# Design review: an antibody Fv against a bacterial DUF4911 domain-containing protein

The starting design is an antibody Fv modelled against a mostly helical surface of a bacterial DUF4911 domain-containing protein.

Target sequence: MFYNEYAMIIYVKLKDPSNTVYFQSIIGTYSHLAWTRTEDAKEGLIKIISTNERVDEVKELLRNLKDEIEFEEVKI

Starting design: VH: EVKLQESGPSLVKPSQTLSLTCSVTGDSSRRYGISWIRQFPGNRLEYMGFVLYGGLTNYNPSLKSRISITRDTSKNQYYLDLNSVTTEDTAVYYCANFPMFYWGQGTTVTVSS VL: DIELTQSPATLSVTPGNSVSISCRASQSINQGNDIDLLFWYQQKSHESPRLLIKYATTLQSGIPSRFSGSGSGTDFTLSINSVETEDLAVYFCQQIYNGPFTFGGGTKLEIK

Folding the sequences together gives this model.
Amino acid sequence: MFYNEYAMIIYVKLKDPSNTVYFQSIIGTYSHLAWTRTEDAKEGLIKIISTNERVDEVKELLRNLKDEIEFEEVKI
Amino acid sequence: EVKLQESGPSLVKPSQTLSLTCSVTGDSSRRYGISWIRQFPGNRLEYMGFVLYGGLTNYNPSLKSRISITRDTSKNQYYLDLNSVTTEDTAVYYCANFPMFYWGQGTTVTVSS
Amino acid sequence: DIELTQSPATLSVTPGNSVSISCRASQSINQGNDIDLLFWYQQKSHESPRLLIKYATTLQSGIPSRFSGSGSGTDFTLSINSVETEDLAVYFCQQIYNGPFTFGGGTKLEIK
């Protein structure tokens, strides 16, 4: 059985936009799982790009980050 | 103003565990994590890993089987354990906040028989 | 891993002259919105690194304005205008875009 990799996108909105670089630097240490792009710095909107194979690990990482940074997953 | 200070033994024998403490004082109310960085003879810097305020850790893959970074937030202390050291682990060890805006003064560790 | 290549390895300069130090990343370290995740540090003998420049171009509080950073993407420059004798140090770049957070090999600034 073969499985094709494809991109999976998660959007998060930080409650305090000043935490944008801090949030992205943490995700950057997990570069094998995902990378990030700031979509709207004033609103603290960050795009997280992963793959179908890694997205569950990214969601677990995000769950653990709730203790560090206030944010919510949002739909665009 | 946050102040960071490394402490621990200056000499460790090969195959033993290197254990260091980072003590954080001053304006430490910020919720950022603590990083460990080392500097080898010849000035090369290597990022070792971090522990966040909530306890989440991440380690440099080159060290992941040997490294443990922990904390005791009630004492404002953060700990580095590096197992199974060799002479190649001889370095100056720094702690810093994350991102690395403020660094401790460093502590020199020599691994020698 | 993202490699950072600094050049030159050593610079000698007469006080009052200006210098530039290059840091090249093996891949882009721009996270979007023109934010480049590159830091510059100064390390004097027997001291820990001191942050000079954050995000490629932003001067850290308390750092003299003769220091500046420029560049984007993969090519970055630290500039010291009118070098002073106290600027004798080794200078490092660091990326915080992807783990592990790598450092450049350093540039030693000598004062003549």
């Amino acid at each position: 059985m073969f499985y094709n990799e494809y991109a999976m996108i998660i959007y998060v909105k930080l409650k305090d936009p000043s935490n944008t670089v801090y949030f992205q630097s943490i995700i950057g240490t997990y570069s094998h799982l995902a990378w990030t792009r700031t979509e709207d710095a004033k609103e603290g909107l960050i795009k997280i790009i992963s793959t179908n194979e890694r997205v569950d690990e990214v969601k677990e990482l995000l769950r653990n980050l709730k203790d560090e940074i206030e944010f919510e997953e949002v739909k665009i | 103003e946050v102040k960071l200070q490394e402490s621990g033994p200056s000499l460790v024998k090969p195959s033993q565990t290197l254990s260091l403490t980072c003590s954080v004082t001053g304006d430490s109310s910020r919720r950022y994590g603590i990083s460990w960085i080392r500097q080898f003879p010849g000035n090369r810097l290597e990022y070792m890993g971090f522990v966040l305020y909530g306890g989440l850790t991440n380690y440099n893959p080159s060290l992941k089987s040997r490294i443990s970074i922990t904390r005791d937030t009630s004492k404002n202390q953060y700990y580095l354990d590096l197992n199974s050291v060799t002479t190649e682990d001889t370095a100056v060890y720094y702690c810093a906040n994350f991102p690395m805006f403020y660094w401790g003064q460093g502590t020199t560790v020599t691994v020698s028989s | 891993d993202i490699e950072l290549t600094q050049s030159p390895a050593t610079l000698s300069v007469t006080p009052g002259n200006s210098v530039s130090i290059s840091c090249r990343a093996s891949q882009s370290i721009n996270q979007g919105n023109d934010i480049d995740l590159l830091f510059w540090y100064q390390q004097k003998s027997h001291e820990s690194p001191r942050l000079l420049i954050k995000y490629a171009t932003t001067l850290q509080s308390g750092i003299p304005s003769r220091f500046s950073g420029s560049g984007s993407g993969t090519d970055f420059t630290l500039s010291i205008n009118s070098v002073e004798t106290e600027d004798l140090a080794v200078y490092f770049c660091q990326q915080i875009y992807n783990g592990p957070f790598t450092f450049g090999g350093g540039t030693k600034l000598e004062i003549k």

All structures, and every gain, loss or neutral effect described here, are computational estimates rather than measurements. Binder residues carry the prefix H: (heavy chain) or L: (light chain), and target residues have none. Numbering is sequential along each chain.

The Fv gathers around the target helix that carries V21 through T29. In CDR-H3, H:F98 lies against Y22, S25 and I26, and H:P99 meets Y22. CDR-H2 covers I26, T29 and Y30 and reaches E68, while H:R31 in CDR-H1 hydrogen-bonds to the backbone of D67. From the light chain, L:Y55 rests on V21, CDR-L1 reaches Q24 and the strand residue T38, and CDR-L3 meets S25, G28 and T29.

## 1. H:G33A

H:G33A, in CDR-H1, is predicted to be beneficial relative to the starting design. Glycine makes a backbone hydrogen bond to Y22, whereas alanine only grazes Y22 and E68.

Contacts shift elsewhere too. H:F50 gains packing against Y30, H:Y53 against E68, and H:G55 forms a backbone hydrogen bond to N64. In exchange, H:L52 and H:G54 lose their interactions with E68, and L:N33 its bond to the T38 backbone. The added methyl group may act by restricting the loop and reseating CDR-H2. This variant becomes the best design so far.

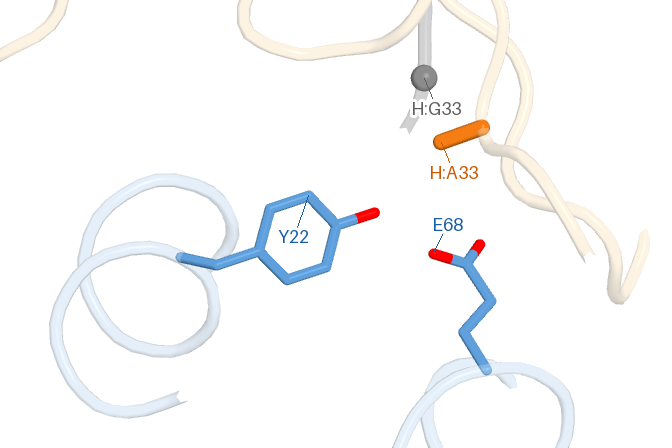
H:G33A beside Y22 and E68, with the old side chain in gray, the new one in orange and target residues in blue. Here and below, any dashes link polar atoms that lie close in one sampled model; the discussion ignores those that don't recur across predictions.

## 2. H:Y32G

The predicted effect of H:Y32G is neutral. The tyrosine only brushes E68, and glycine has no lasting contact with the target. H:L52 and H:G54 recover their interactions with E68, and L:Q31 gains a backbone bond to T38. Meanwhile H:Y53 loses its packing with E68, H:G55 its bond to N64, and H:L56 its packing with L61. These exchanges may roughly cancel, and the ring seems dispensable. The substitution is not kept.

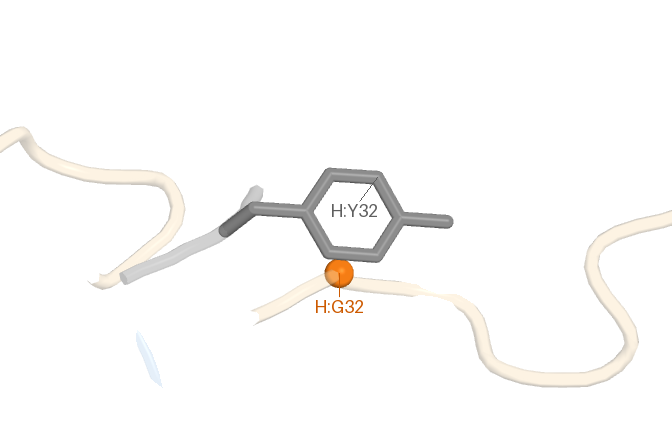
H:Y32G, with no target residue near enough to be drawn.

## 3. L:I96L

L:I96L, in CDR-L3, is predicted to be deleterious. Both isomers make only glancing contact with S25, but H:N58 loses its packing against Y30 and L:N33 loses a hydrogen bond to T38. Moving the side-chain branch may disturb how the loops fit together, an indirect cost that the local contact does not reveal. Isoleucine stays.

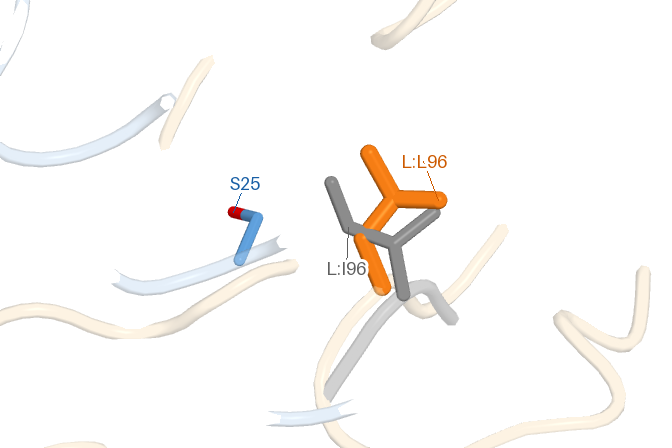
L:I96L next to target S25.

## 4. H:R31H and H:F98D

Together, H:R31H and H:F98D are predicted to be strongly deleterious. In the best design so far, H:R31 bonds to the D67 backbone and H:F98 spreads over Y22, S25, I26 and T29. The variant cannot be placed reliably on the target, so its contacts are unknown. Putting a small, charged aspartate where an aromatic ring covers the helix is plausibly costly, though the shorter reach of histidine may also matter. Neither is retained.

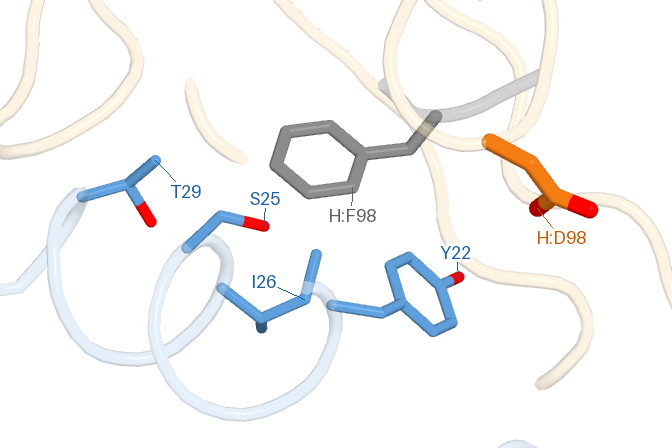
H:F98D with target Y22, S25, I26 and T29.

## 5. H:G54P

For H:G54P, in CDR-H2, the prediction is strongly deleterious. Glycine makes only marginal contact with N64 and D67, yet with proline the model finds no dependable binding orientation. Proline restricts backbone angles and removes the amide hydrogen, so it probably distorts a turn whose neighbouring residues bond to N64. Glycine remains.

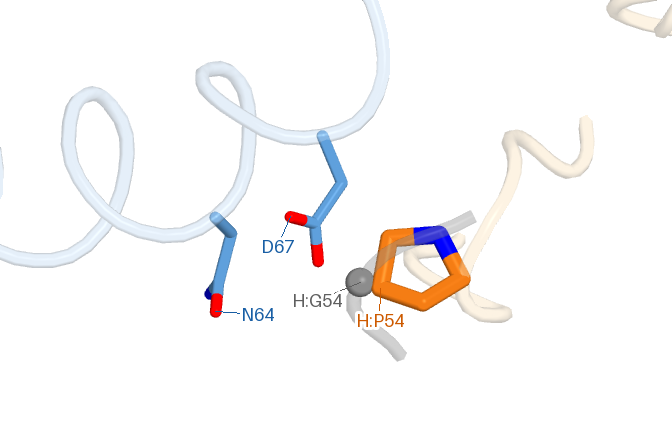
H:G54P near target N64 and D67.

## 6. L:G99D

L:G99D is predicted to have a deleterious effect. Glycine lightly touches G28 and T29, while aspartate holds no steady contact. H:R31 gains packing and a salt bridge with D67, but H:N58 loses both its bond to the T29 backbone and its packing against Y30, and H:F98 comes off S25. The carboxylate may unsettle the fit along the central helix without finding a partner of its own. It is not carried forward.

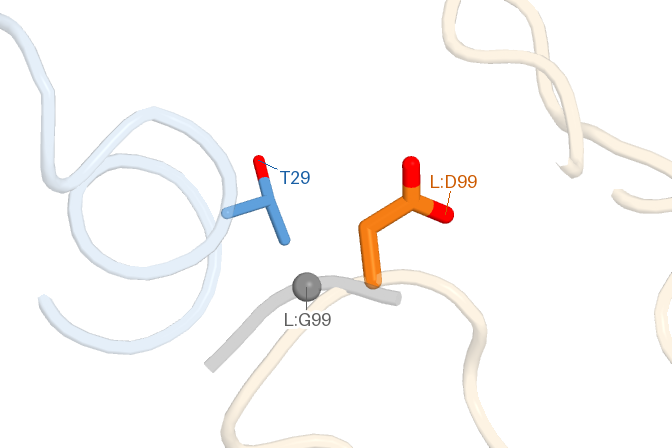
L:G99D beside target T29.

## 7. L:I35D

In CDR-L1, L:I35D is predicted to be deleterious. Isoleucine sits against V21, and aspartate makes no persistent contact in its place. A valine side chain offers a carboxylate neither charge nor hydrogen bonds, so the likely cost is the loss of a well-matched nonpolar contact. The design keeps isoleucine.

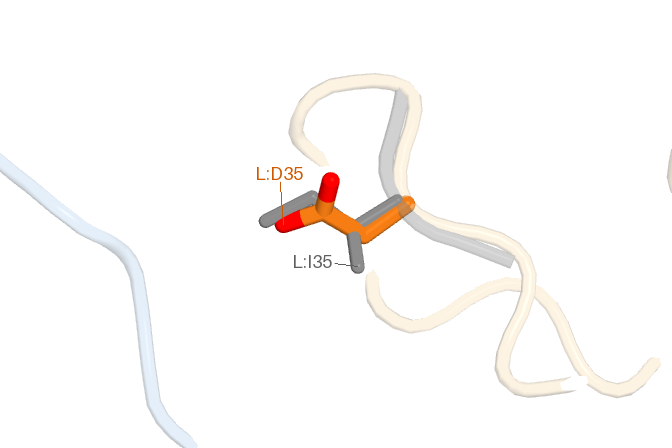
L:I35D, with the old binder laid onto the new pose and no target residue close enough to draw.

## 8. H:L56H and L:Y55N

The pair H:L56H and L:Y55N is predicted to be deleterious. H:L56 nestles among Y30, L61 and N64 and makes a backbone hydrogen bond to N64. Histidine keeps the packing with Y30 and adds a hydrogen bond to it, but gives up L61 and N64. On the light chain, asparagine barely reaches V21, which tyrosine covers, and L:N33 loses its bond to T38.

Both substitutions trade nonpolar packing for a more polar side chain, and either could account for the result. Both are dropped.

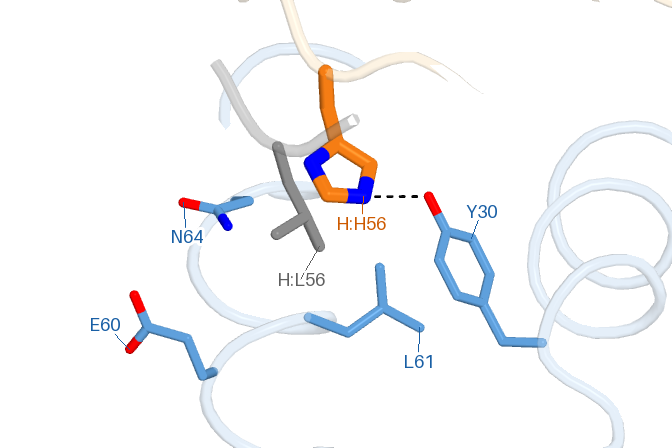
H:L56H among target Y30, E60, L61 and N64.

## 9. L:Q31N

L:Q31N comes out as neutral in the prediction. Glutamine lies against Q24 and hydrogen-bonds to its backbone. Asparagine, one methylene shorter, only skims V21 and Q24. Those glutamine contacts therefore seem to add little, perhaps because water can satisfy the same polar groups. The best design so far is unchanged.

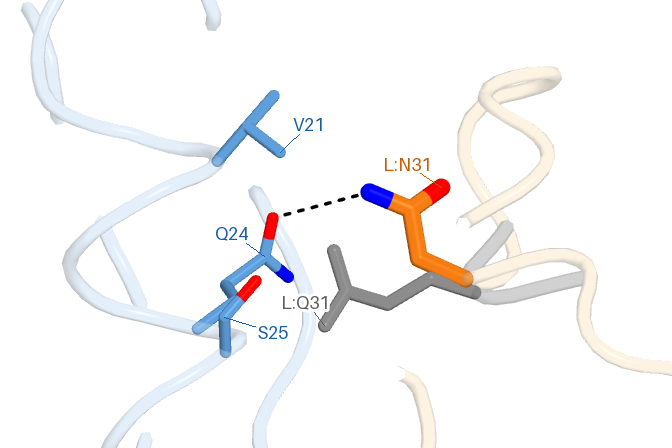
L:Q31N with target V21, Q24 and S25.

## 10. H:L52F and H:G55N

Combining H:L52F with H:G55N is predicted to be strongly deleterious. Beforehand, H:L52 fits against the hydrophobic I26 and L65, and the H:G55 backbone bonds to N64. Afterwards, the modelled complex is too uncertain for contacts to be read. Phenylalanine may be too bulky for the leucine's site, or the turn may lack room for an asparagine side chain. The trial cannot separate these explanations, and neither substitution is kept.

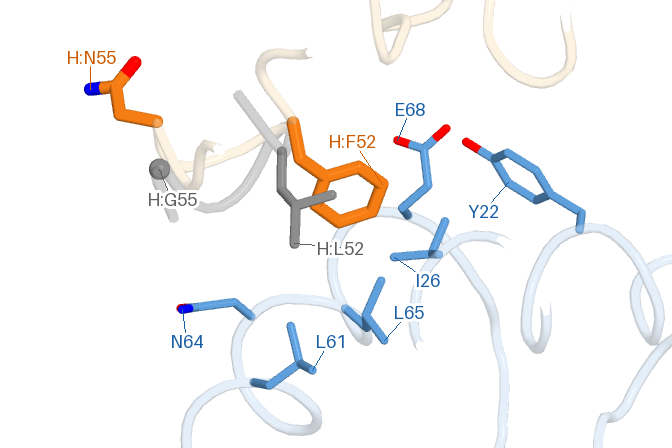
H:L52F and H:G55N with target Y22, I26, L61, N64, L65 and E68.

## 11. H:Y32F and H:T57K

A deleterious effect is predicted for H:Y32F with H:T57K. Phenylalanine grazes E68 just as tyrosine does. H:T57 makes a backbone hydrogen bond to Y30, which fades to a slight touch with lysine. Since H:Y32 tolerates even glycine in trial 2, suspicion falls on H:T57K, where a β-branched threonine may help position the backbone, but that substitution is not tested alone. The pair is set aside.

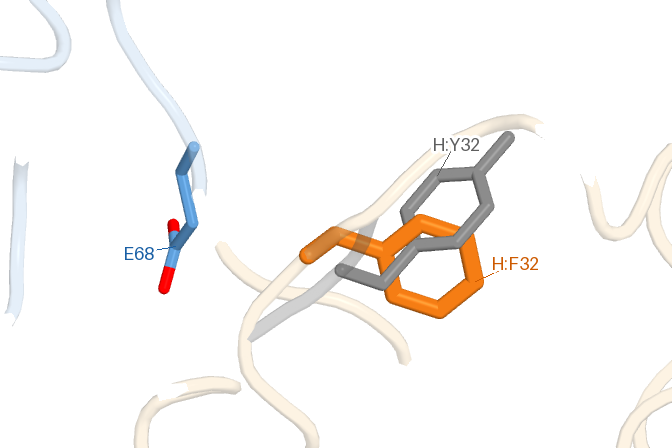
H:Y32F near target E68.

## 12. L:G32Q and L:G99H

L:G32Q and L:G99H are jointly predicted to be beneficial. L:G32 has no steady contact, and its replacement just reaches T36. L:G99 brushes G28 and T29, whereas histidine makes no consistent contact. Elsewhere, H:R31 gains a salt bridge with D67 and H:F98 loses its packing against S25.

These contacts do not readily explain the gain, since both heavy-chain changes also accompany the deleterious L:G99D. Neither substitution can be credited alone, and both enter the best design so far.

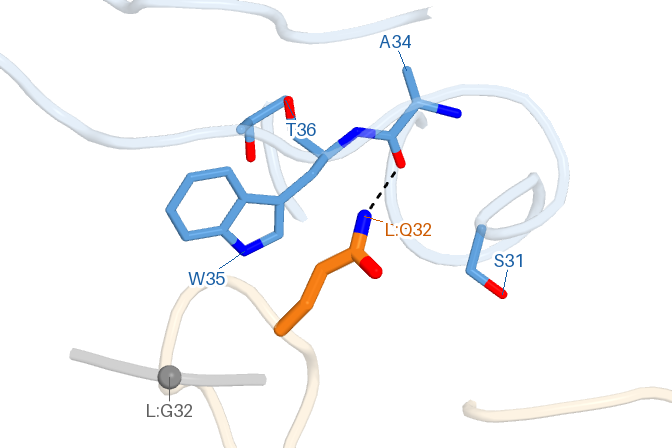
L:G32Q with target S31, A34, W35 and T36, the old binder laid onto the new pose.

## 13. L:Q31L

L:Q31L is predicted to be neutral. In the current design, the glutamine no longer holds a steady contact, and leucine restores packing against Q24. That brings no clear advantage, which fits the indifference to contact with Q24 seen in trial 9. The best design so far stays as it is.

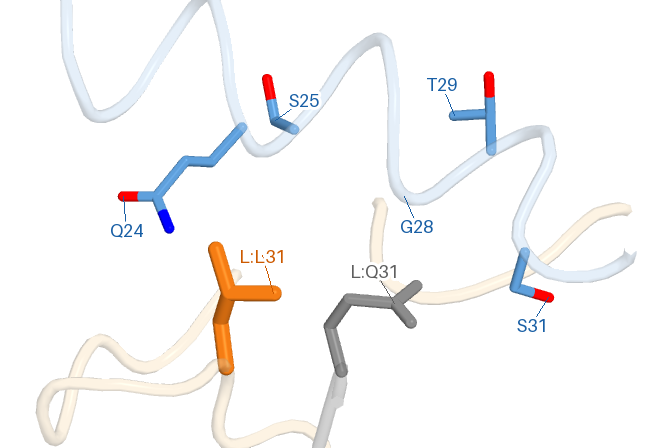
L:Q31L alongside target Q24, S25, G28, T29 and S31.

## 14. L:Q31L and L:F101L

When L:Q31L is paired with L:F101L, the predicted effect is beneficial. L:L31 again lies against Q24, where glutamine has no stable contact. L:F101 rests on T29, which the smaller leucine hardly reaches. H:F98 regains S25, and L:Q32 gains packing against T38.

Because L:Q31L alone is neutral on the same background, L:F101L appears to make the difference, by itself or in combination. Removing the ring may let neighbouring loops settle closer to the target. Both substitutions are carried forward.

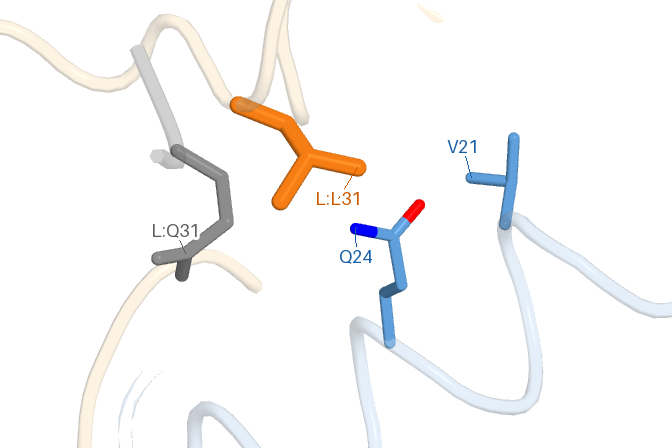
L:Q31L near target V21 and Q24, with the old binder superimposed on the new pose.

## 15. L:L101I

The prediction for L:L101I is neutral. Isoleucine packs against T29 where leucine only grazes it, and L:I96 gains packing against S25. The extra contact yields no clear benefit, suggesting that either mid-sized aliphatic side chain serves and that reaching T29 from here is not decisive. Leucine is retained.

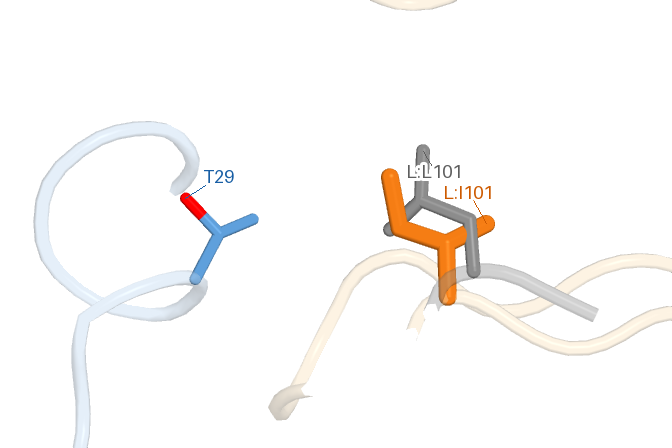
L:L101I beside target T29.

## 16. L:L31P

L:L31P is predicted to be deleterious. Leucine's packing against Q24 disappears, and proline makes no lasting contact. That loss alone is an unconvincing explanation, because weakening or adding this contact is neutral in trials 9 and 13. More likely, proline's constrained backbone suits CDR-L1 poorly. Leucine stays.

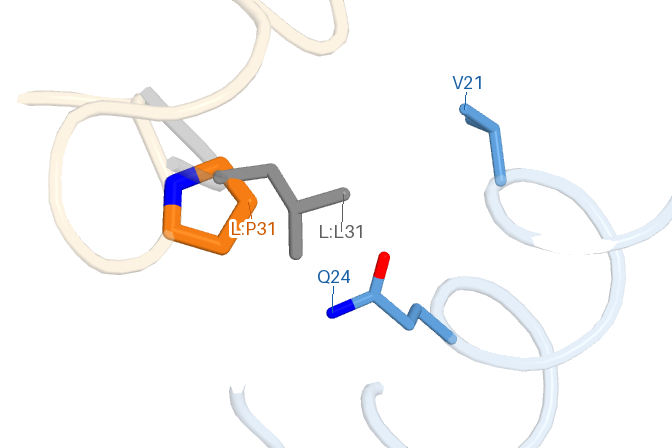
L:L31P with target V21 and Q24.

## 17. H:P99L

In CDR-H3, H:P99L is predicted to be beneficial. Proline and leucine both lie against Y22, so the contacts alone do not explain the gain. The larger, more flexible leucine may cover the aromatic ring better, or releasing the proline constraint may help the loop beside H:F98 to settle. The substitution joins the best design so far.

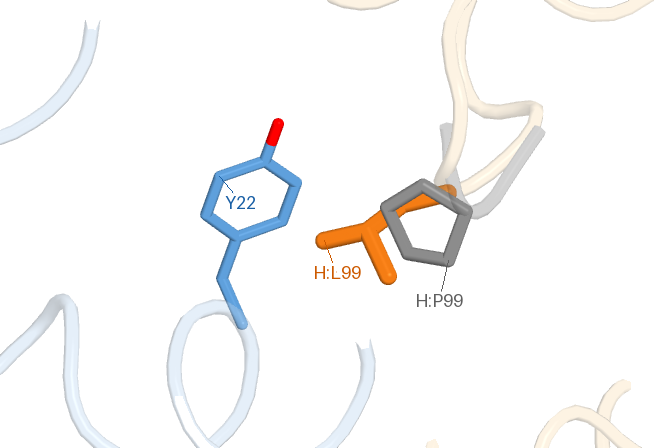
H:P99L against target Y22.

## 18. H:L56I and H:F98M

H:L56I together with H:F98M is predicted to be strongly deleterious. H:L56 bridges Y30, L61 and N64, with a backbone bond to N64, and H:F98 spans Y22, S25, I26 and T29. With both replaced, no trustworthy arrangement of the complex emerges. Both new side chains are nonpolar, so shape probably matters at one or both sites: isoleucine branches closer to the backbone, and methionine lacks a flat ring. Neither is adopted.

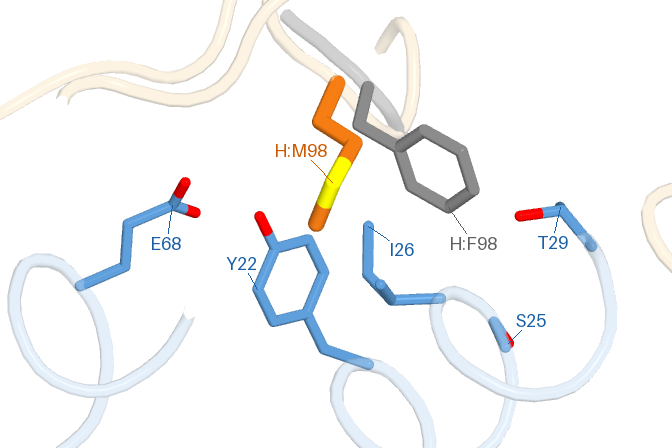
H:F98M with target Y22, S25, I26, T29 and E68.

## The final design

The best design overall comes from trial 17 and carries H:G33A, H:P99L, L:Q31L, L:G32Q, L:G99H and L:F101L. Together, these are predicted to be strongly beneficial relative to the start, and the interface is modelled with confidence.

Final design: VH: EVKLQESGPSLVKPSQTLSLTCSVTGDSSRRYAISWIRQFPGNRLEYMGFVLYGGLTNYNPSLKSRISITRDTSKNQYYLDLNSVTTEDTAVYYCANFLMFYWGQGTTVTVSS VL: DIELTQSPATLSVTPGNSVSISCRASQSINLQNDIDLLFWYQQKSHESPRLLIKYATTLQSGIPSRFSGSGSGTDFTLSINSVETEDLAVYFCQQIYNHPLTFGGGTKLEIK

In this complex, L:Q32 lies against R37 and T38 and bonds to the T38 backbone, while L:H99 rests on T29. Neither residue has these contacts when first introduced.

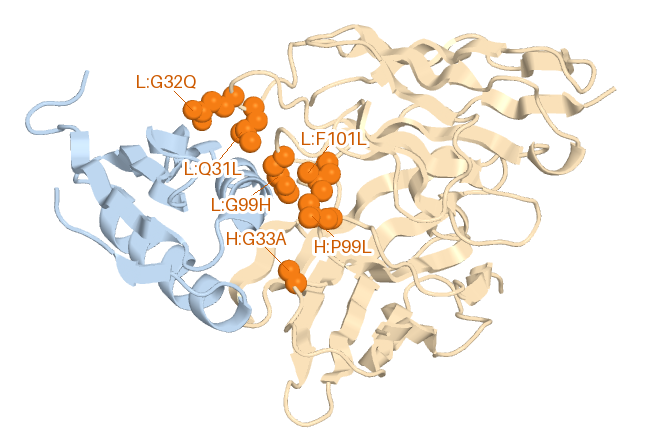
The whole final complex, with the target in pale blue, the binder in pale orange and side chains that differ from the start as orange spheres.

## What this target wants from a binder

The predictions favor closely fitted nonpolar side chains along the central helix. These are an aromatic H:F98 over Y22, S25, I26 and T29, H:L99 against Y22, and L:I35 and L:Y55 around V21. In CDR-H2, they favor H:L52 against I26 and L65, and H:L56 among Y30, L61 and N64. The evidence for H:L52, H:L56, H:F98 and L:Y55 comes from paired substitutions, so their individual importance is inferred.

Around this core, the favored design keeps the H:G54 and H:G55 turn and the CDR-H2 backbone bonds to Y30, N64 and E68. H:F50 and H:N58 cover T29 and Y30, and the positive H:R31 pairs with D67. The predictions also favor alanine at H:33, leucine or isoleucine at L:101 alongside L:L31, and the combination of L:Q32 and L:H99. H:32 and L:31 appear more permissive.

They disfavor proline at H:54 or L:31, aspartate at L:35 or L:99, leucine at L:96, and polar replacements within the nonpolar contacts. Even conservative changes of shape can carry a predicted cost, and an added contact does not by itself mean stronger predicted binding.